# Minibinder substitutions against a Devosiaceae DUF3060 domain-containing protein

Target, a DUF3060 domain-containing protein from Devosiaceae: MRYLLPLAVLLALPMAAHAQTADAPAEDEVVIEGIGLSQNIPCEGRDIGIYGSGNKIDLTGTCGNVVVHGDSHQVSIEKAKALTLSGADHTVSSANIADLSVQTTGHVVTATLDGNGAPAKVQVNGAEQTLNLTLASETSIDIAGTDQVVNWSLADGVAEPKIEIGGIDNAVNRIP

Starting minibinder: MKYKLTKKERKKFLRVLKKLVEKLKERGLDPSEVVKIVEDMEKGKHDEVDDIDDIFANVLKKYKV

Predicted structure:
Amino acid sequence: MRYLLPLAVLLALPMAAHAQTADAPAEDEVVIEGIGLSQNIPCEGRDIGIYGSGNKIDLTGTCGNVVVHGDSHQVSIEKAKALTLSGADHTVSSANIADLSVQTTGHVVTATLDGNGAPAKVQVNGAEQTLNLTLASETSIDIAGTDQVVNWSLADGVAEPKIEIGGIDNAVNRIP
Amino acid sequence: MKYKLTKKERKKFLRVLKKLVEKLKERGLDPSEVVKIVEDMEKGKHDEVDDIDDIFANVLKKYKV
């Protein structure tokens, strides 16, 4: 009796979803959804969606828009146009990002901001996030919420960022 | 497409919102809107990511240091 797919085959179905790189331009998003998956994905200009819990994802090359939902993901990004974090307790690094939006709670982000000829943007809302930022181009930073910690440093020759701080118990620190 | 909260997300969001209630009380601010949200979430409401992002953004924007 072989009507039940092996659990490994069912896990392969979610992994086959990321192979949908041949989708039309309107559907060229790669979706990773699972629990405790570990994957290395070449972006190739595509948008990326990460869902579920506890996934470890390494994104190489240049990504479009990256969204991370759920909880407790570990995501490493070489380069992306935009990154949006939602949910809880993600740990994310990006070596190059133009637009960073950090929402909800508990995220730890390490990123280099580069607008590629336009101003870069950082928006932090919610609670209990920690951001460690290197500003490689002109950047605006908007922080709201509670118990946010934003540490930023400036690459050589970059103008100081425009920073707006609201909310309660937030800390914004220039390093060094 | 709306995405449902995980159990860990929901638990964390409740803990954070309850902490905000205490911060508001400590500062002499009215916590009633946040208390209502906590009560609704404990009843199983606000179980989608877009709802929670909007709640955090709108609620937290109202309070000054």

Every structure and change in binding described here is a computed prediction, not a measurement.

## The first and third helices

Step 1. Is K12N/L24H/R27E/D53S an improvement or a regression for binding, compared with the starting design?

Prediction: A regression. In binder helix 1, N12 hydrogen-bonds to target T105 but gives up lysine's salt bridges to D89 and E128. E27 puts a negative charge beside target D169, formerly arginine's partner, while H24, like leucine, only grazes I168. In helix 3, S53 trades a hydrogen bond with target S86 for one with Q103. Losing positive charge against acidic loops is a plausible cause, though no substitution can be singled out. The starting design remains the parent sequence, the best so far and the basis for the next step.

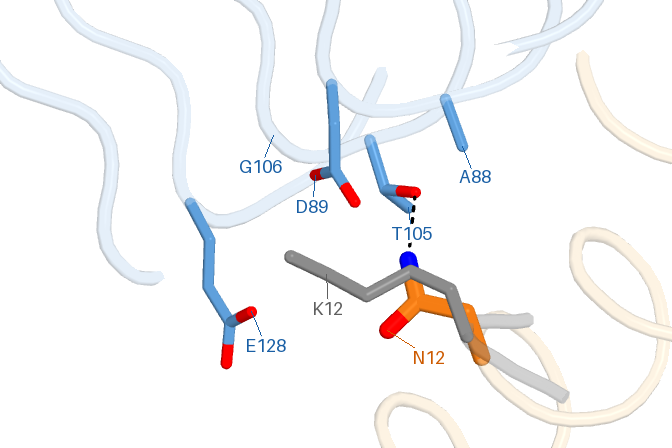
K12N, with the old side chain in gray, the new one in orange, and target residues including D89, T105 and E128 in blue. Dashes in these pictures mark polar contacts in a single prediction; the text counts only contacts that most of the models share.

Step 2. Which direction does binding move with L60F?

Prediction: Upward. Leucine in binder helix 3 rests against target G126 and G145, and phenylalanine extends that contact to A127 and T146. Glycines leave the loop backbone exposed, so a broad, flat ring probably covers this surface better than a branched chain. L60F joins the parent sequence.

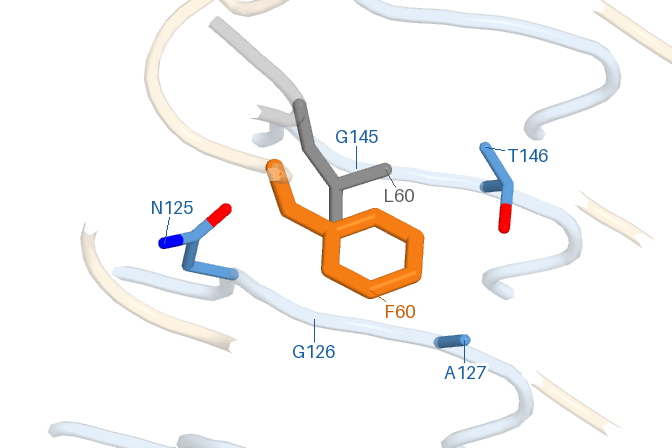
L60F beside target G126, A127, G145 and T146.

Step 3. What does K19H do to the interaction with the target?

Prediction: It loosens the interaction. Lysine in binder helix 1 forms salt bridges with target E128 and D147, which the shorter, mostly uncharged histidine only brushes. The lost pairing may contribute, although contacts alone do not establish the cause. K19 stays.

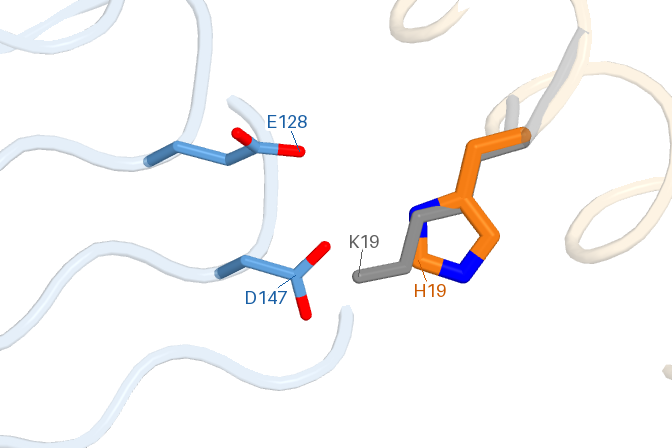
K19H with target E128 and D147.

Step 4. What is the effect of F56L on binding?

Prediction: Negative, and strongly so. Both side chains lie against target T104 from binder helix 3, so that contact does not explain the size of the drop. Elsewhere, binder F13 loses touch with target A88. The ring may fill space and support neighboring side chains in a way leucine cannot. F56 is retained.

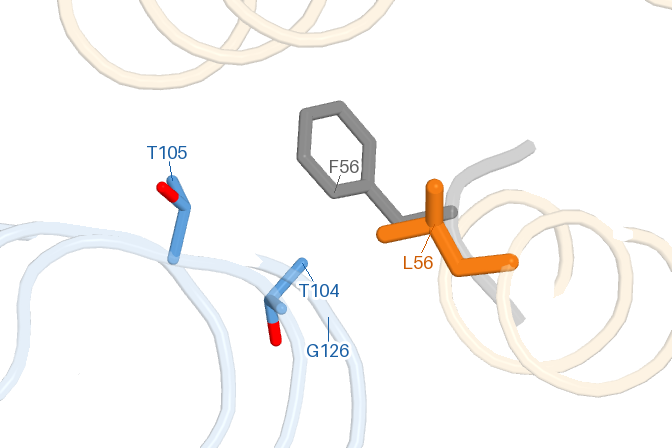
F56L near target T104, T105 and G126.

Step 5. Is the I52V variant a weaker or stronger partner for the target?

Prediction: Apparently neither. Isoleucine in binder helix 3 only skims target T104, and the smaller valine makes no consistent contact, so there seems little to lose. The salt bridge from binder K12 to target D71 also disappears, suggesting that it is dispensable. The parent sequence keeps I52.

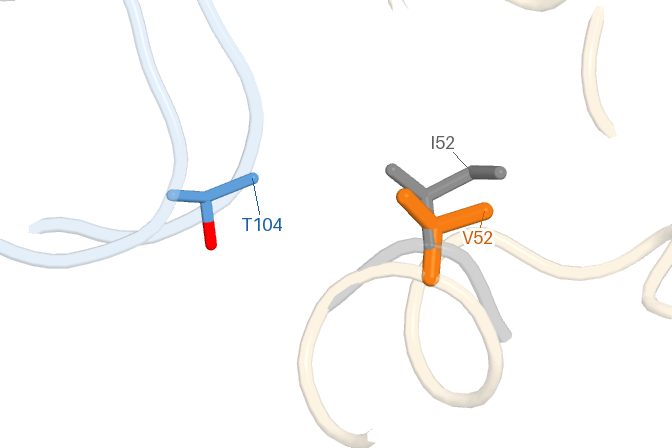
I52V next to target T104.

## The binder's tail and the target's acidic residues

Step 6. Briefly, what does K64L mean for binding?

Prediction: It impairs binding. Lysine in the binder's C-terminal tail pairs with D142 on a target strand. Leucine cannot form that salt bridge and makes only glancing contact with target G166 and G167. The backbone hydrogen bond from binder Y63 to target G167 also goes, so the charge may help hold the tail in place. K64L is discarded.

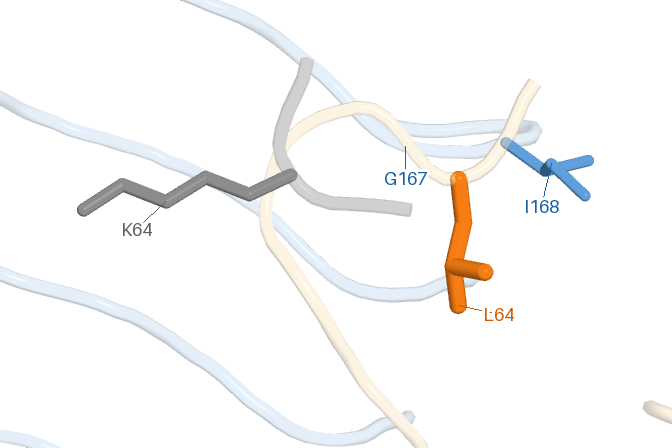
K64L near target G167 and I168, with the old binder laid onto the new pose.

Step 7. For binding, is R27V an improvement or a regression over the parent sequence?

Prediction: A regression. Arginine in binder helix 1 lies along target I168 and forms a salt bridge with D169. Valine hardly reaches the first and cannot pair with the second. The site appears to suit a long, positive side chain, consistent with the decline when R27E was among the substitutions in step 1. R27 stays.

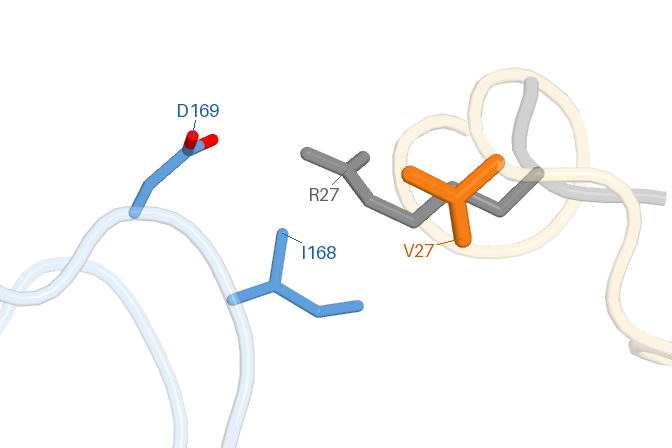
R27V facing target I168 and D169.

Step 8. Which way does binding move with K19F?

Prediction: Nowhere; it stays about flat. Phenylalanine gives up the salt bridges to target E128 and D147 and only brushes E128. Those bridges are therefore not essential in the model, and their loss cannot fully explain step 3. New contacts from binder T6 and K8 to target D71 might compensate, but why the two rings fare differently is unclear. The parent sequence keeps K19.

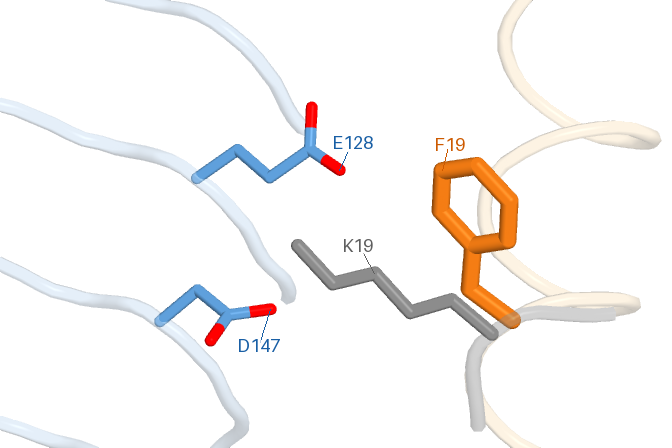
K19F with target E128 and D147.

## Polar and aromatic side chains along the helices

Step 9. What does D53S on its own do to the interaction?

Prediction: It loosens the interaction. In the parent sequence, this helix 3 aspartate hydrogen-bonds to target H69, S86, T104 and the backbone of G87. Serine retains only faint contact with S86 and T104. The carboxylate probably bridges these polar groups in a way that a short hydroxyl side chain cannot. D53 is retained.

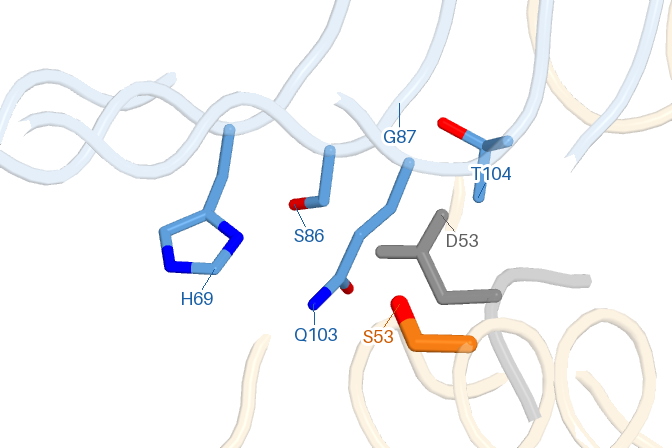
D53S among target H69, S86, G87 and T104.

Step 10. What is the effect of M1P/F13W/V16L/F60Y on binding?

Prediction: Negative, by a wide margin. At the binder's N-terminus, proline preserves methionine's contact with target Y51. In helix 1, W13 keeps target T104 but loses A88 and T105, while L16 settles against T105, A127 and E128, which valine only grazed. In helix 3, Y60 loses target A127. The larger rings may fit these loops poorly, but their effects cannot be separated from the other substitutions. None is carried forward.

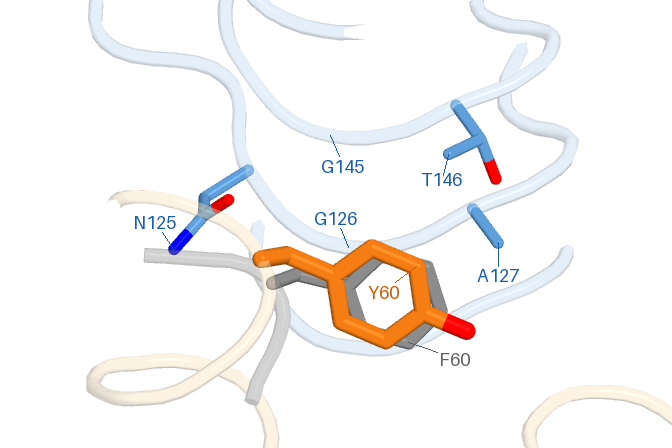
F60Y beside target G126, A127, G145 and T146.

Step 11. Does E9Y/K23H/D50Y/K64Y make a weaker or stronger partner for the target?

Prediction: Weaker, it appears. In binder helix 1, Y9 removes a like-charge clash with target D71 and hydrogen-bonds to S72 and D89. H23, however, replaces salt bridges to target D147 and D169 with a hydrogen bond to D147. Y50 in helix 3 leans on target H69 instead of hydrogen-bonding to it, and Y64 in the tail exchanges the bridge to target D142 for contact with G166. The lost charge pairs may outweigh the gains, though no single substitution is shown to be responsible. The parent sequence is unchanged.

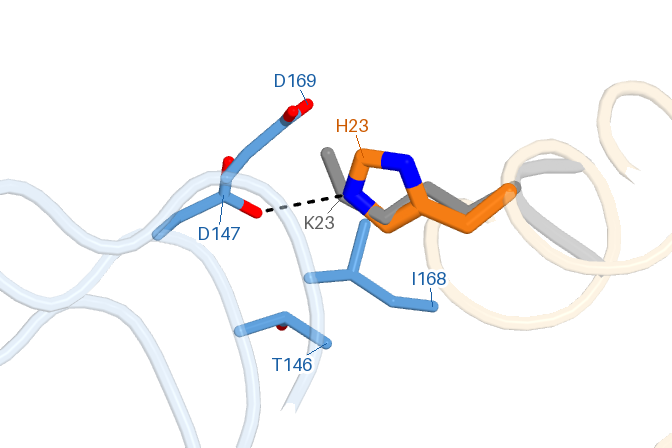
K23H with target T146, D147, I168 and D169.

Step 12. In short, what does R15K do for binding?

Prediction: It impairs binding. Arginine in binder helix 1 forms a salt bridge with target E128, whereas lysine finds no lasting partner. Binder K19 also loses its bridge to target D147. Since the charge is the same, arginine's longer reach and broad guanidinium group probably matter. R15 stays.

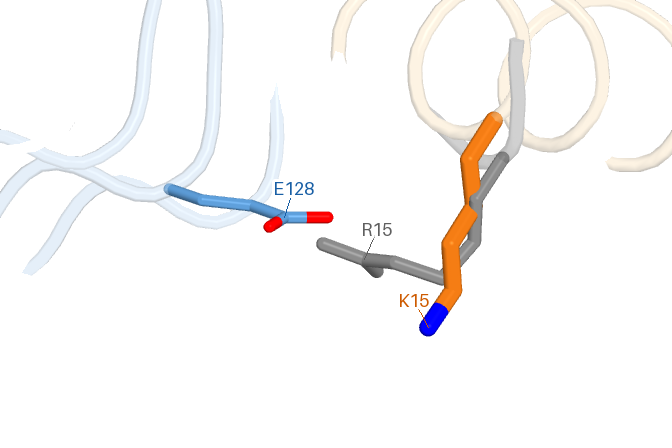
R15K opposite target E128.

## Around the target's G87, N125 and T146 loops

Step 13. Is V49Q an improvement or a regression in binding over the parent sequence?

Prediction: An improvement. Valine in binder helix 3 touches target H69, while glutamine lies against G87. Binder D50 and D53 both lose their hydrogen bonds to target H69, so the contacts offer no clear explanation. A longer, polar side chain may simply sit better by this loop. V49Q enters the parent sequence.

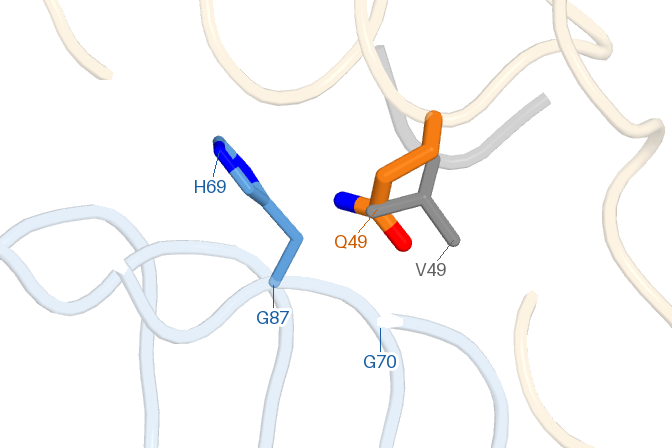
V49Q near target H69, G70 and G87.

Step 14. Which direction does binding move with F13Y/D50E/A57Y/K64R?

Prediction: Upward. In binder helix 1, Y13 keeps phenylalanine's contacts with target G87, A88, T104 and T105 and adds a hydrogen bond to the A88 backbone. In the tail, where K64 had come to just brush target G167, R64 restores the salt bridge to D142 and rests against A144. In helix 3, position 50 has no regular target contact before or after, and Y57 keeps alanine's backbone hydrogen bond to target N125. Y13 and R64 offer plausible explanations, but neither is tested alone. All four substitutions are carried forward.

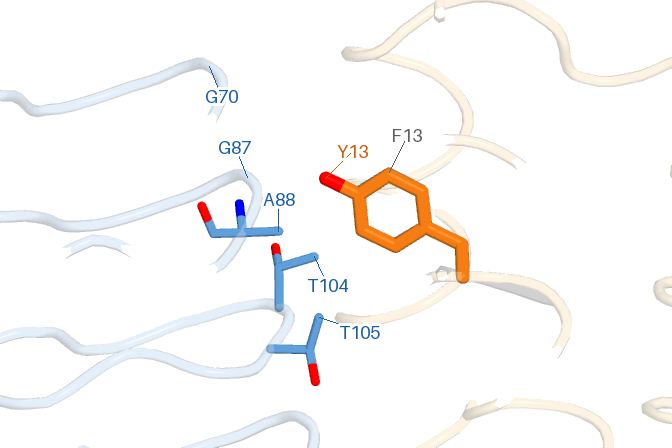
F13Y against target G87, A88, T104 and T105.

Step 15. What does K61E do to the interaction?

Prediction: Nothing notable; the interaction holds. Lysine in binder helix 3 only skims target N125, and glutamate forms a hydrogen bond with it. Meanwhile binder Y63 loses its backbone hydrogen bond to target G167, so gain and loss may cancel. The parent sequence keeps K61.

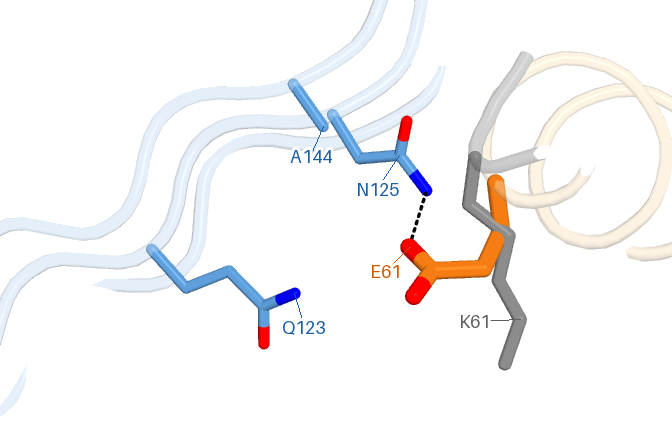
K61E near target Q123, N125 and A144.

Step 16. What is the effect of L20F on binding?

Prediction: Neutral. Phenylalanine in binder helix 1 sits against target T146, which leucine scarcely reaches, while binder K12 loses some contact with target D89. The added bulk seems tolerated but brings no net benefit. L20 stays.

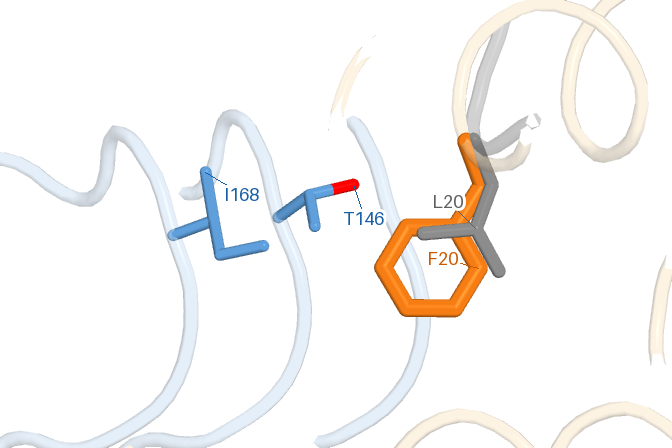
L20F beside target T146 and I168.

## What the target wants from a binder

The best design overall comes from step 14. It carries F13Y/V49Q/D50E/A57Y/L60F/K64R and is predicted to bind far better than the starting design, with a confidently modelled interface.

Final sequence: MKYKLTKKERKKYLRVLKKLVEKLKERGLDPSEVVKIVEDMEKGKHDEQEDIDDIFYNVFKKYRV

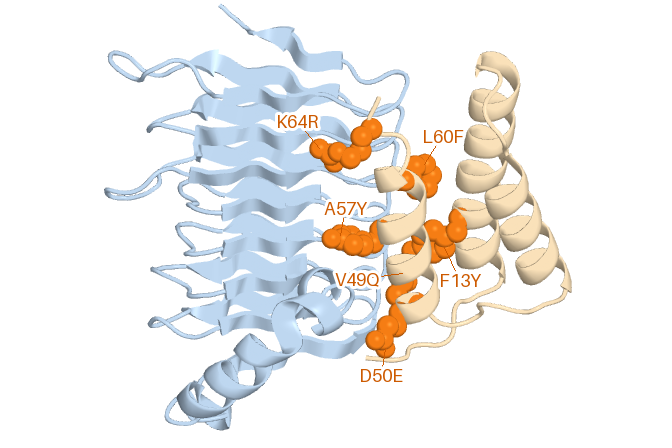
The whole final complex, with the target in pale blue, the binder in pale orange and side chains that differ from the start as orange spheres.

The predictions favor aromatic rings against the target's glycine- and threonine-rich loops: binder F56 on target T104, and binder F60 across target G126, A127, G145 and T146. Leucine does less well at both positions. Binder Y13 suits the patch around target A88, although it is tested only alongside other substitutions.

They also favor long, positive side chains facing the target's acids. The clearest cases are binder R15 with target E128, R27 with D169, and lysine or arginine at binder position 64 with D142. Binder K12 and K23 form salt bridges too, but are never replaced alone. Position 19 is less clear, accepting phenylalanine but not histidine. Near target G87, the preference is for aspartate at binder position 53 and glutamine over valine at 49.

The changes to avoid, by these predictions, are shrinking binder F56 or D53, shortening R15, and removing the charge at 27 or 64. Tryptophan at 13 and tyrosine at 60 warrant caution, having appeared together in a much poorer variant. The substitutions tried at binder positions 20, 52 and 61 make little predicted difference.